Scientist: How can an antibody grip a surface that mixes charged arginines and glutamates with aromatic rings, covering the greasy parts without stranding a charge? That is the problem posed by this DUF1858 domain-containing protein from Thermoflexus.

The target sequence is: MIDPEWSIEELMERYPASREILVRYGMWCPVCTLSGLETLADAARVYGVEIERLIREIESKARASS

The starting Fv is: VH: QVQLQESGPGLVKPSETLSLTCTVSGGSVTAANVLWGWIRQPPGKGLEWIGSIDRVGNTFYNPSLKSRVTISVDTSKNQFSLKMNSMTAADTAVYYCARADNDPDDDDDPPHGRYLAYWGQGTLVTVSS VL: QSALTQPPSVSGAPGQRVAISCTGSSADDAEYLDIHWYQQLPRTAPKLLIYGDSVRASGVPDRFSGSQSGTSASLVITGLQPEDEADYFCQSVDINRLRWVFGTGTKVTVL

In silico complex, binder last:
């Protein structure tokens, strides 16, 4: 299960399939130094991405590539 | 309609810093779901991405240029800018600013990815001693 | 290194069909997102032609079409017109390296 409190770097380490989805949404900051972007939840809010849909798409992509 | 216009010097001496500004009209530099980019094209050659900046100021740079490039945004002037240090003759090119759009979200599919929907006219920068 | 290779040039007579390939690097298995295409008329800025592999930008005639299969994409121009003489570039994102990649460019000549 994907945890919204993970960093984007941690998400990509645990779910490599997330890389494509994040790039499509323009959320490419695995080591971003800007405050307010430390977690997936924060990044989704800042970029205006609905986090539940984002998580569902990542999980769906991960299942398809297994 | 969104329009982009580059401004800055057309001639730069070797080792000096290039400073270019892109003025955005018909839209906001803080618009959601876009990236603001700089691309260059040496005369008679192909296109090279320099870097991009998003609405929150997060920057993405071409690794081959990263050590000498800074991209910034000025929301009060509705502009974004490029600075490139240590210019050489190899940096002579037409420099473009551009806006990369994304398609609207679809329930079934992620966005197509960033495509360059709007380009400035370009400005030739010559590096000459 | 990420690279999208295009033929340097293609040519055709008015009314003919031409195709431009855009092929990912075989030396490094970069994973590219959708392919976008740009037309660059002489001494002008590039203009978006096709995005998302196959979606025509607003105002682009339907004689322009795009497709993608595997690591290769194609731009097809049917009914070639003299005004189609231009440079054409593909572009994508290498998701493994998180960088924008432009194709090498193709000059289309109308005979």
């Amino acid at each position: 299960m994907i945890d919204p409190e993970w960093s984007i770097e941690e998400l990509m380490e645990r779910y490599p399939a997330s890389r494509e989805i994040l790039v499509r949404y323009g959320m490419w900051c695995p080591v971003c130094t800007l405050s307010g972007l430390e977690t997936l939840a924060d990044a989704a809010r800042v970029y205006g991405v609905e986090i539940e849909r984002l998580i569902r798409e990542i999980e769906s992509k991960a299942r398809a590539s297994s | 309609q969104v329009q982009l216009q580059e401004s800055g010097p057309g001639l730069v001496k070797p080792s000096e810093t290039l400073s270019l500004t892109c003025t955005v009209s018909g839209g906001s530099v803080t618009a959601a779901n876009v990236l603001w980019g700089w691309i260059r094209q040496p005369p008679g050659k192909g296109l090279e991405w320099i870097g991009s900046i998003d609405r929150v100021g997060n920057t993405f740079y071409n690794p081959s240029l990263k050590s000498r490039v800074t991209i910034s945004v000025d929301t009060s002037k509705n502009q974004f800018s490029l600075k490139m240090n240590s210019m050489t003759a190899a940096d002579t090119a037409v420099y473009y600013c551009a806006r990369a759009d994304n398609d609207p979200d679809d329930d079934d599919d992620p966005p197509h990815g960033r495509y360059l929907a709007y380009w400035g006219q370009g400005t030739l920068v010559t590096v000459s001693s | 290194q990420s690279a999208l290779t295009q033929p340097p040039s293609v040519s055709g007579a008015p009314g003919q069909r031409v195709a431009i390939s855009c092929t990912g690097s075989s030396a490094d298995d970069a994973e590219y997102l959708d392919i976008h295409w740009y037309q660059q008329l002489p001494r002008t800025a590039p203009k978006l032609l096709i995005y998302g592999d196959s979606v025509r930008a607003s105002g682009v005639p339907d004689r322009f079409s795009g497709s993608q299969s595997g690591t290769s994409a194609s731009l097809v121009i049917t009914g070639l017109q003299p005004e189609d003489e231009a440079d054409y570039f593909c572009q994508s994102v290498d998701i493994n390296r998180l960088r924008w990649v432009f194709g090498t460019g193709t000059k289309v000549t109308v005979l």

Colleague: All structures and binding effects here are computed predictions, not laboratory measurements. Numbering runs sequentially along each chain; H: and L: mark the antibody's heavy and light chains, and target residues have no prefix.

Scientist: What does H:N58E/H:G113H do?

Colleague: It is predicted to impair binding. H:N58 in CDR-H2 lies against C29 and L34, and H:G113 in CDR-H3 grazes R24. The mutant has no reliable placement, so the cause is unclear, though a charge beside those nonpolar residues could be costly.

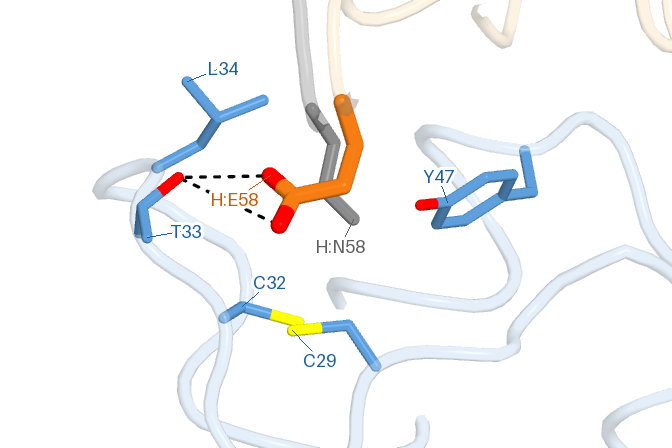
H:N58E near C29, L34 and Y47, with the old side chain gray, the new one orange and target residues blue. Dashes in these pictures mark polar contacts in a single prediction; the text follows the consensus of the predictions, so the two can differ.

Scientist: And H:G57A/H:H112Y?

Colleague: Predicted binding is about unchanged. H:57 makes no lasting contact either way. The tyrosine only brushes R24, where H:H112 formed a backbone hydrogen bond, suggesting that bond is dispensable. The starting design remains the running best.

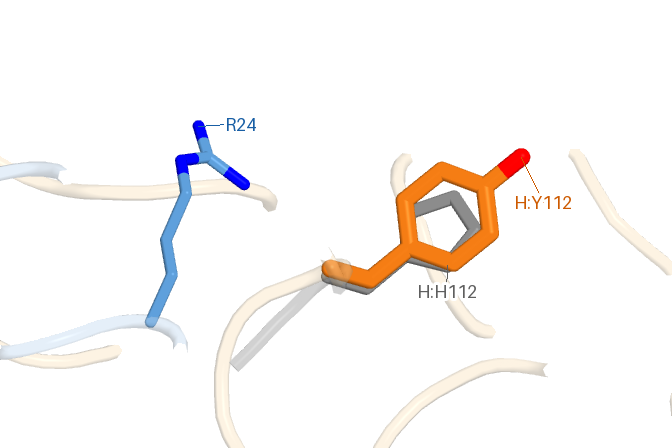
H:H112Y beside R24.

Scientist: What about H:P111D/L:L98M?

Colleague: That pair is computed to be unfavorable. H:P111 nestles against R24 and Y25, with a backbone hydrogen bond to R24, while L:L98 in CDR-L3 covers W28. No dependable pose emerges; losing proline's rigidity or leucine's shape might explain it.

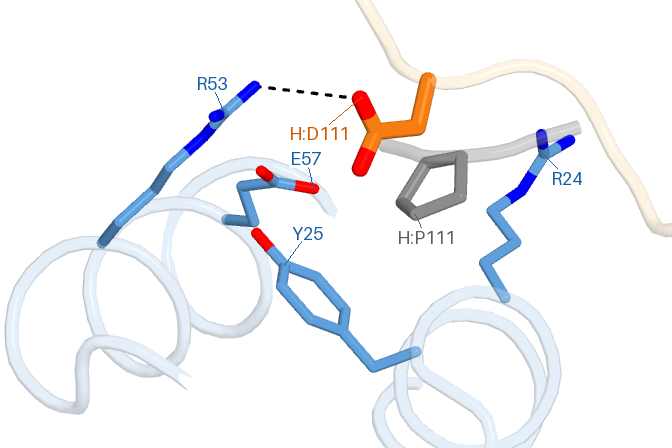
H:P111D with R24, Y25, R53 and E57.

Scientist: How does H:F60Y/L:L33V fare?

Colleague: It is predicted to be harmless, without a gain. Tyrosine preserves the aromatic contact with W28. In CDR-L1, the shorter valine keeps R24 but loses E20 and V23. L:E31 also no longer sits near the like-charged E20, which may compensate.

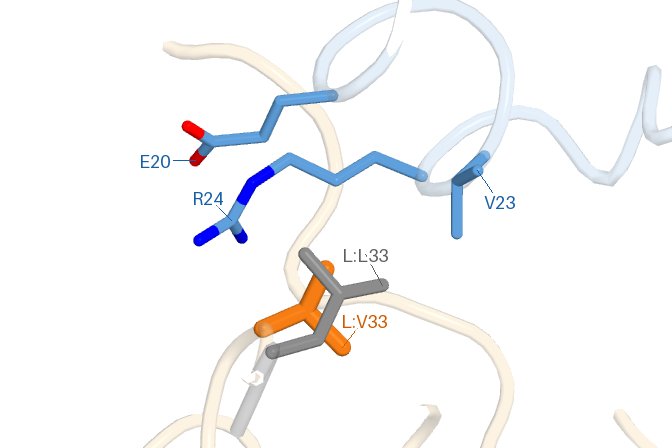
L:L33V with E20, V23 and R24.

Scientist: And H:N58Y/H:D107E?

Colleague: Predicted binding stays about level. Tyrosine retains C29 but gives up L34, so H:58 evidently can hold a large neutral ring. The longer acid at H:107 skims R56 and E57 as well as R53, without forming a salt bridge.

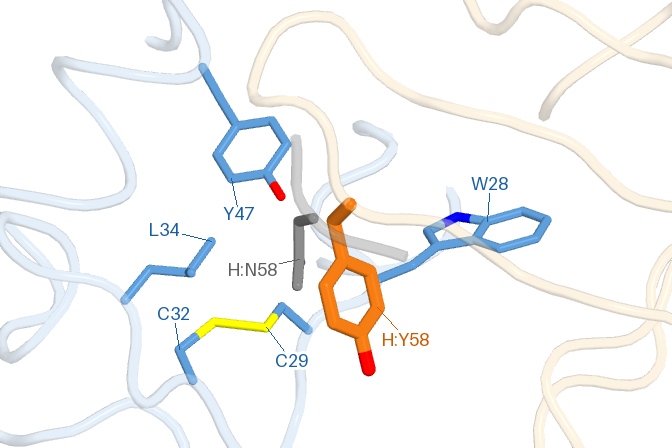
H:N58Y among W28, C29, C32, L34 and Y47.

Scientist: What happens with H:G57I/H:N102E/H:D107Y/H:P111E?

Colleague: Predicted binding is weaker, and the complex is unresolved. H:N102 originally hydrogen-bonds to the backbone of R24, next to the H:P111 contact. Glutamate lacks asparagine's side-chain donor and proline's ring, but any of the four mutations could be responsible.

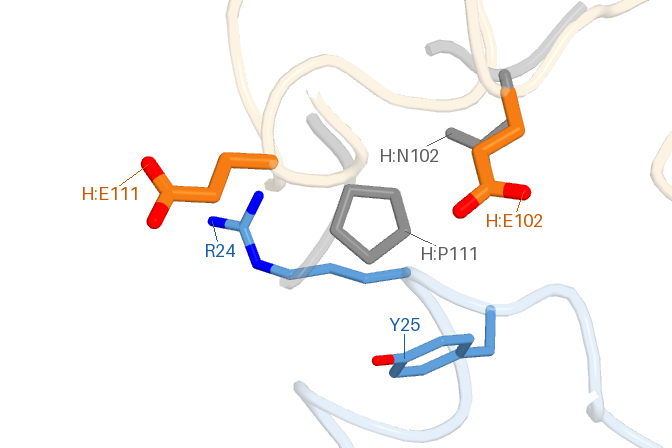
H:P111E and H:N102E near R24 and Y25, overlaid on the earlier design's pose.

Scientist: What of H:N102M/H:D108P/H:P111E/L:L33M?

Colleague: This is predicted to be harmful, with no trustworthy pose. It changes three residues that contact R24, at H:102, H:111 and L:33, and puts a proline where H:D108 grazes R53. Flexible replacements may cradle R24 less well.

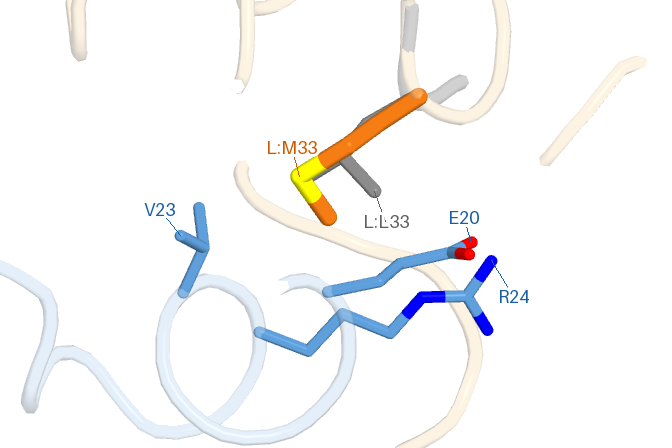
L:L33M beside E20, V23 and R24.

Scientist: Next, H:P110R/L:L33R/L:N96W/L:L98F?

Colleague: Predicted binding is far weaker. H:P110 touches I21, R24 and E57, and L:L33 also flanks R24, so two new arginines could repel it. The added rings might crowd R19 and W28. Without a credible pose, both remain guesses.

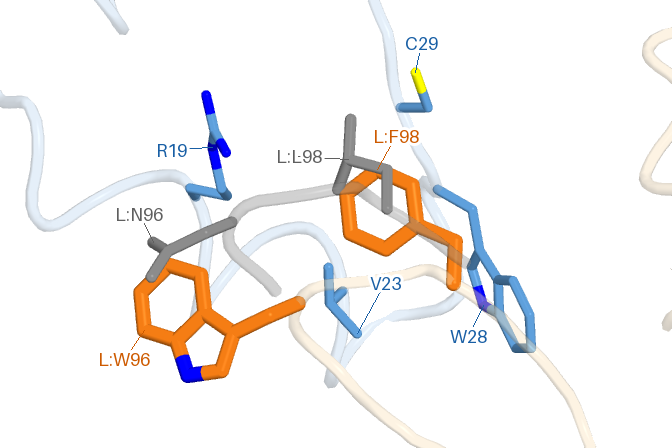
L:L98F and L:N96W with R19, V23, W28 and C29.

Scientist: And H:D54R/L:L33F/L:I95F/L:W100L?

Colleague: It is computed to be strongly unfavorable, and its placement is uncertain. H:D54 accepts a hydrogen bond from Y47, a role arginine cannot fill. L:L33 and L:I95 cover E20 and V23, and L:W100 meets W28, so several fitted surfaces change together.

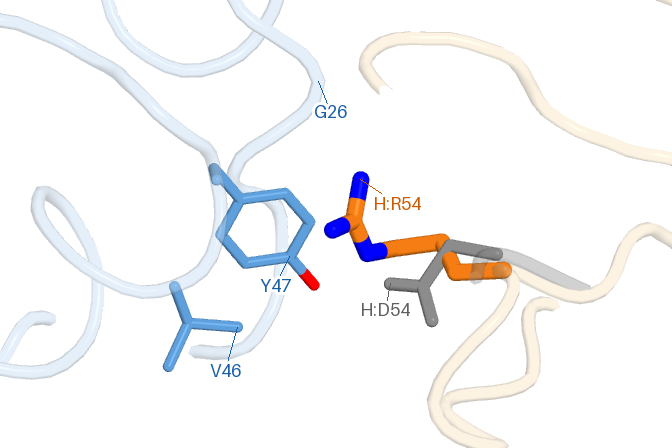
H:D54R near G26, V46 and Y47, overlaid on the earlier design's pose.

Scientist: What does H:P104D/H:R114P give?

Colleague: This CDR-H3 pair is predicted to improve binding and becomes the running best. H:R114 hydrogen-bonded to the backbone of Y25; proline instead rests against R24. H:104, previously out of steady contact, now brushes R53. H:L35 gains W28, while H:H112 loses its bond to R24 and L:V93 leaves V23. Less positive charge near the target's arginines may help, though neither mutation is isolated.

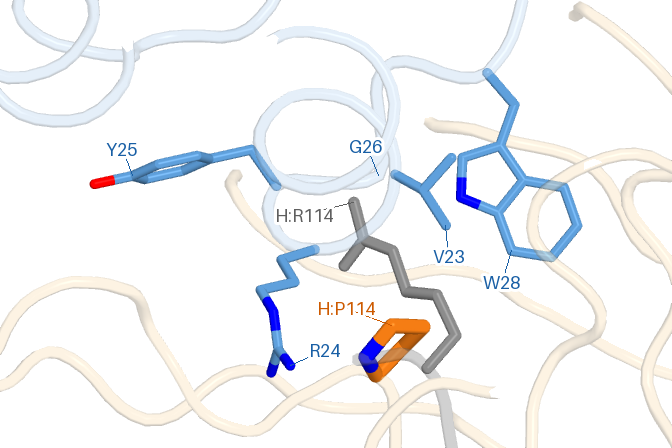
H:R114P with V23, R24, Y25, G26 and W28.

Scientist: On that background, H:D54E/H:P111R/L:V93A/L:L98T?

Colleague: It is predicted to impair binding severely, leaving no convincing pose. Smaller residues at L:93 and L:98 probably uncover W28, the longer acid may misalign with Y47, and arginine replaces the proline beside R24. Their effects cannot be separated.

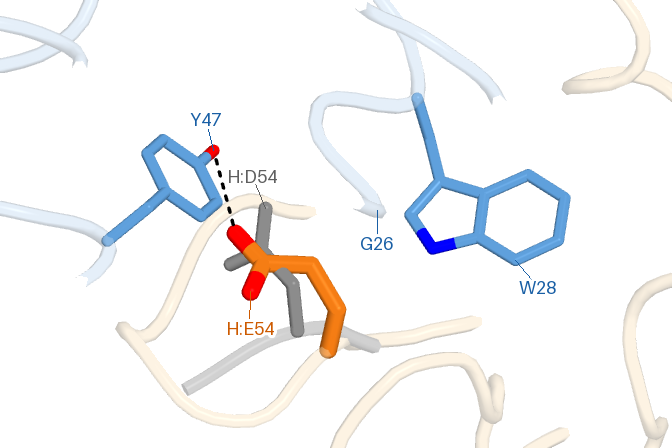
H:D54E near G26, W28 and Y47.

Scientist: How about H:P111L/H:G113A/L:L33S/L:N96S?

Colleague: Predicted binding is much weaker. Leucine at H:111 keeps the backbone bond to R24 but shifts its packing from R24 to R53, retaining Y25. Both serines lack steady contacts, H:A113 still only grazes R24, and H:P110 loses I21. Reduced nonpolar cover around R24 is a plausible cause.

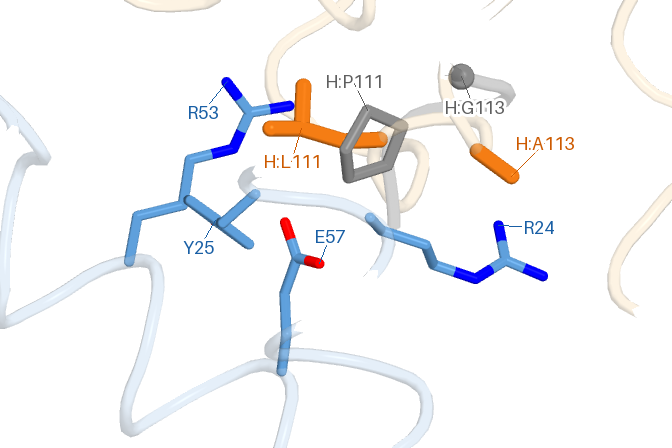
H:P111L and H:G113A with R24, Y25, R53 and E57.

Scientist: And H:N33L/H:Y115R?

Colleague: The pair is computed to be neutral, so the running best stands. In CDR-H1, leucine skims Y25, Y47 and V49 just as asparagine does, and H:115 stays clear of the target. H:N102 trades its R24 hydrogen bond for contact with Y25, and H:P114 leaves R24.

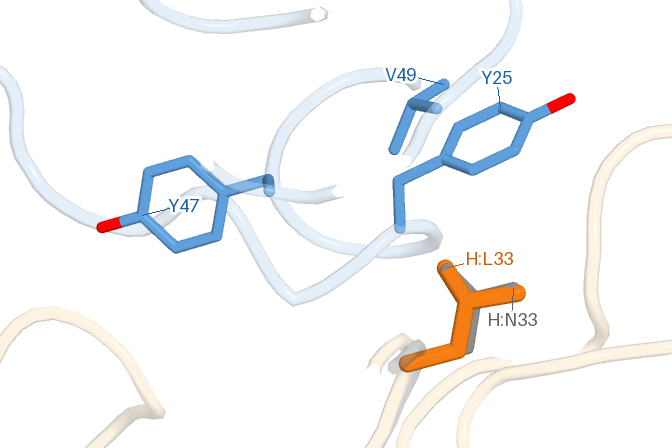
H:N33L near Y25, Y47 and V49.

Scientist: What about H:N33L/H:D104P/H:D109E/H:P114A?

Colleague: It is predicted to be helpful and becomes the running best. The restored H:P104 now presses against R53, and H:109 goes from grazing R53 to hydrogen-bonding it through the backbone. H:L33 remains peripheral, H:A114 loses R24, H:N102 again switches to Y25, and L:L98 gains V23. A better fit around R53 may explain the gain, and proline at H:114 appears unnecessary.

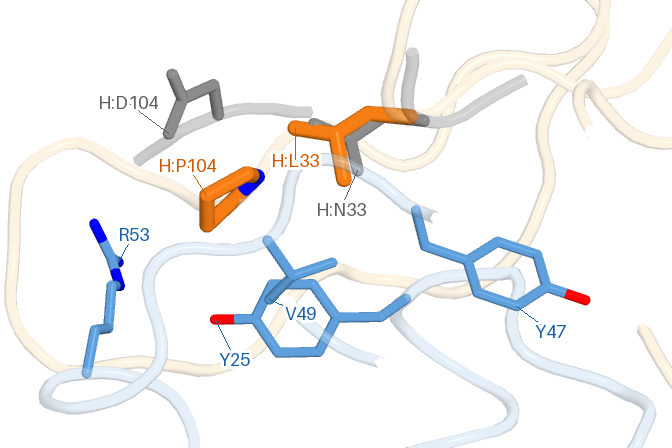
H:N33L and H:D104P with Y25, Y47, V49 and R53.

Scientist: And H:P104Q/H:P111W?

Colleague: Predicted binding is weaker. Tryptophan keeps proline's contacts and adds R53 and E57, but H:P110 loses I21 and R24, H:E109 loses its bond to R53, and glutamine only brushes R53. The bulky ring may displace its neighbors, or the loop may miss either proline.

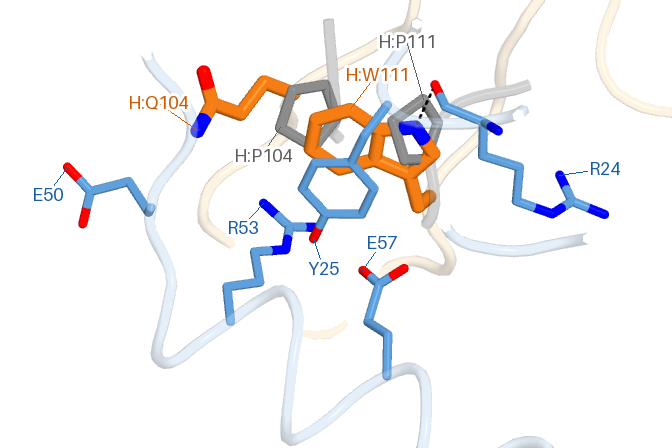
H:P111W and H:P104Q with R24, Y25, E50, R53 and E57.

Scientist: Which design is best overall?

Colleague: The one carrying H:N33L/H:D109E/H:R114A relative to the start, with H:104 back to proline. Its predicted binding is far stronger than the start's, with moderate confidence in the interface.

Its sequence is: VH: QVQLQESGPGLVKPSETLSLTCTVSGGSVTAALVLWGWIRQPPGKGLEWIGSIDRVGNTFYNPSLKSRVTISVDTSKNQFSLKMNSMTAADTAVYYCARADNDPDDDDEPPHGAYLAYWGQGTLVTVSS VL: QSALTQPPSVSGAPGQRVAISCTGSSADDAEYLDIHWYQQLPRTAPKLLIYGDSVRASGVPDRFSGSQSGTSASLVITGLQPEDEADYFCQSVDINRLRWVFGTGTKVTVL

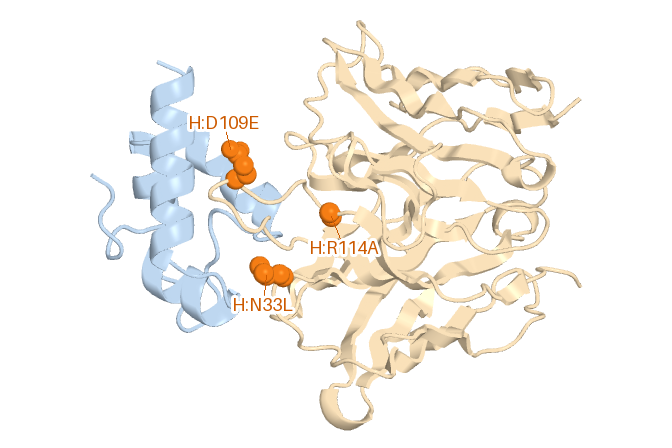
The final complex, with the target pale blue, the binder pale orange and side chains that differ from the start as orange spheres.

Scientist: So what does this target want?

Colleague: The predictions favor nonpolar cover for W28 from H:L35, an aromatic H:60, L:V93, L:L98 and L:W100, with L:I95 against E20 and V23. Y47 takes hydrogen bonds from H:D54 and H:N58, with H:V56 alongside. R24 is held by H:P110, H:P111, a branched aliphatic L:33 and a salt bridge from L:D34. R53 meets H:P104 and the acidic loop's backbone, while H:D108 pairs with R56.

They favor a small, uncharged H:114 and keeping H:P111: every design replacing that proline fares worse, though always alongside other mutations. With the same caveat, they argue against adding positive charge beside R24 or shrinking the side chains around W28.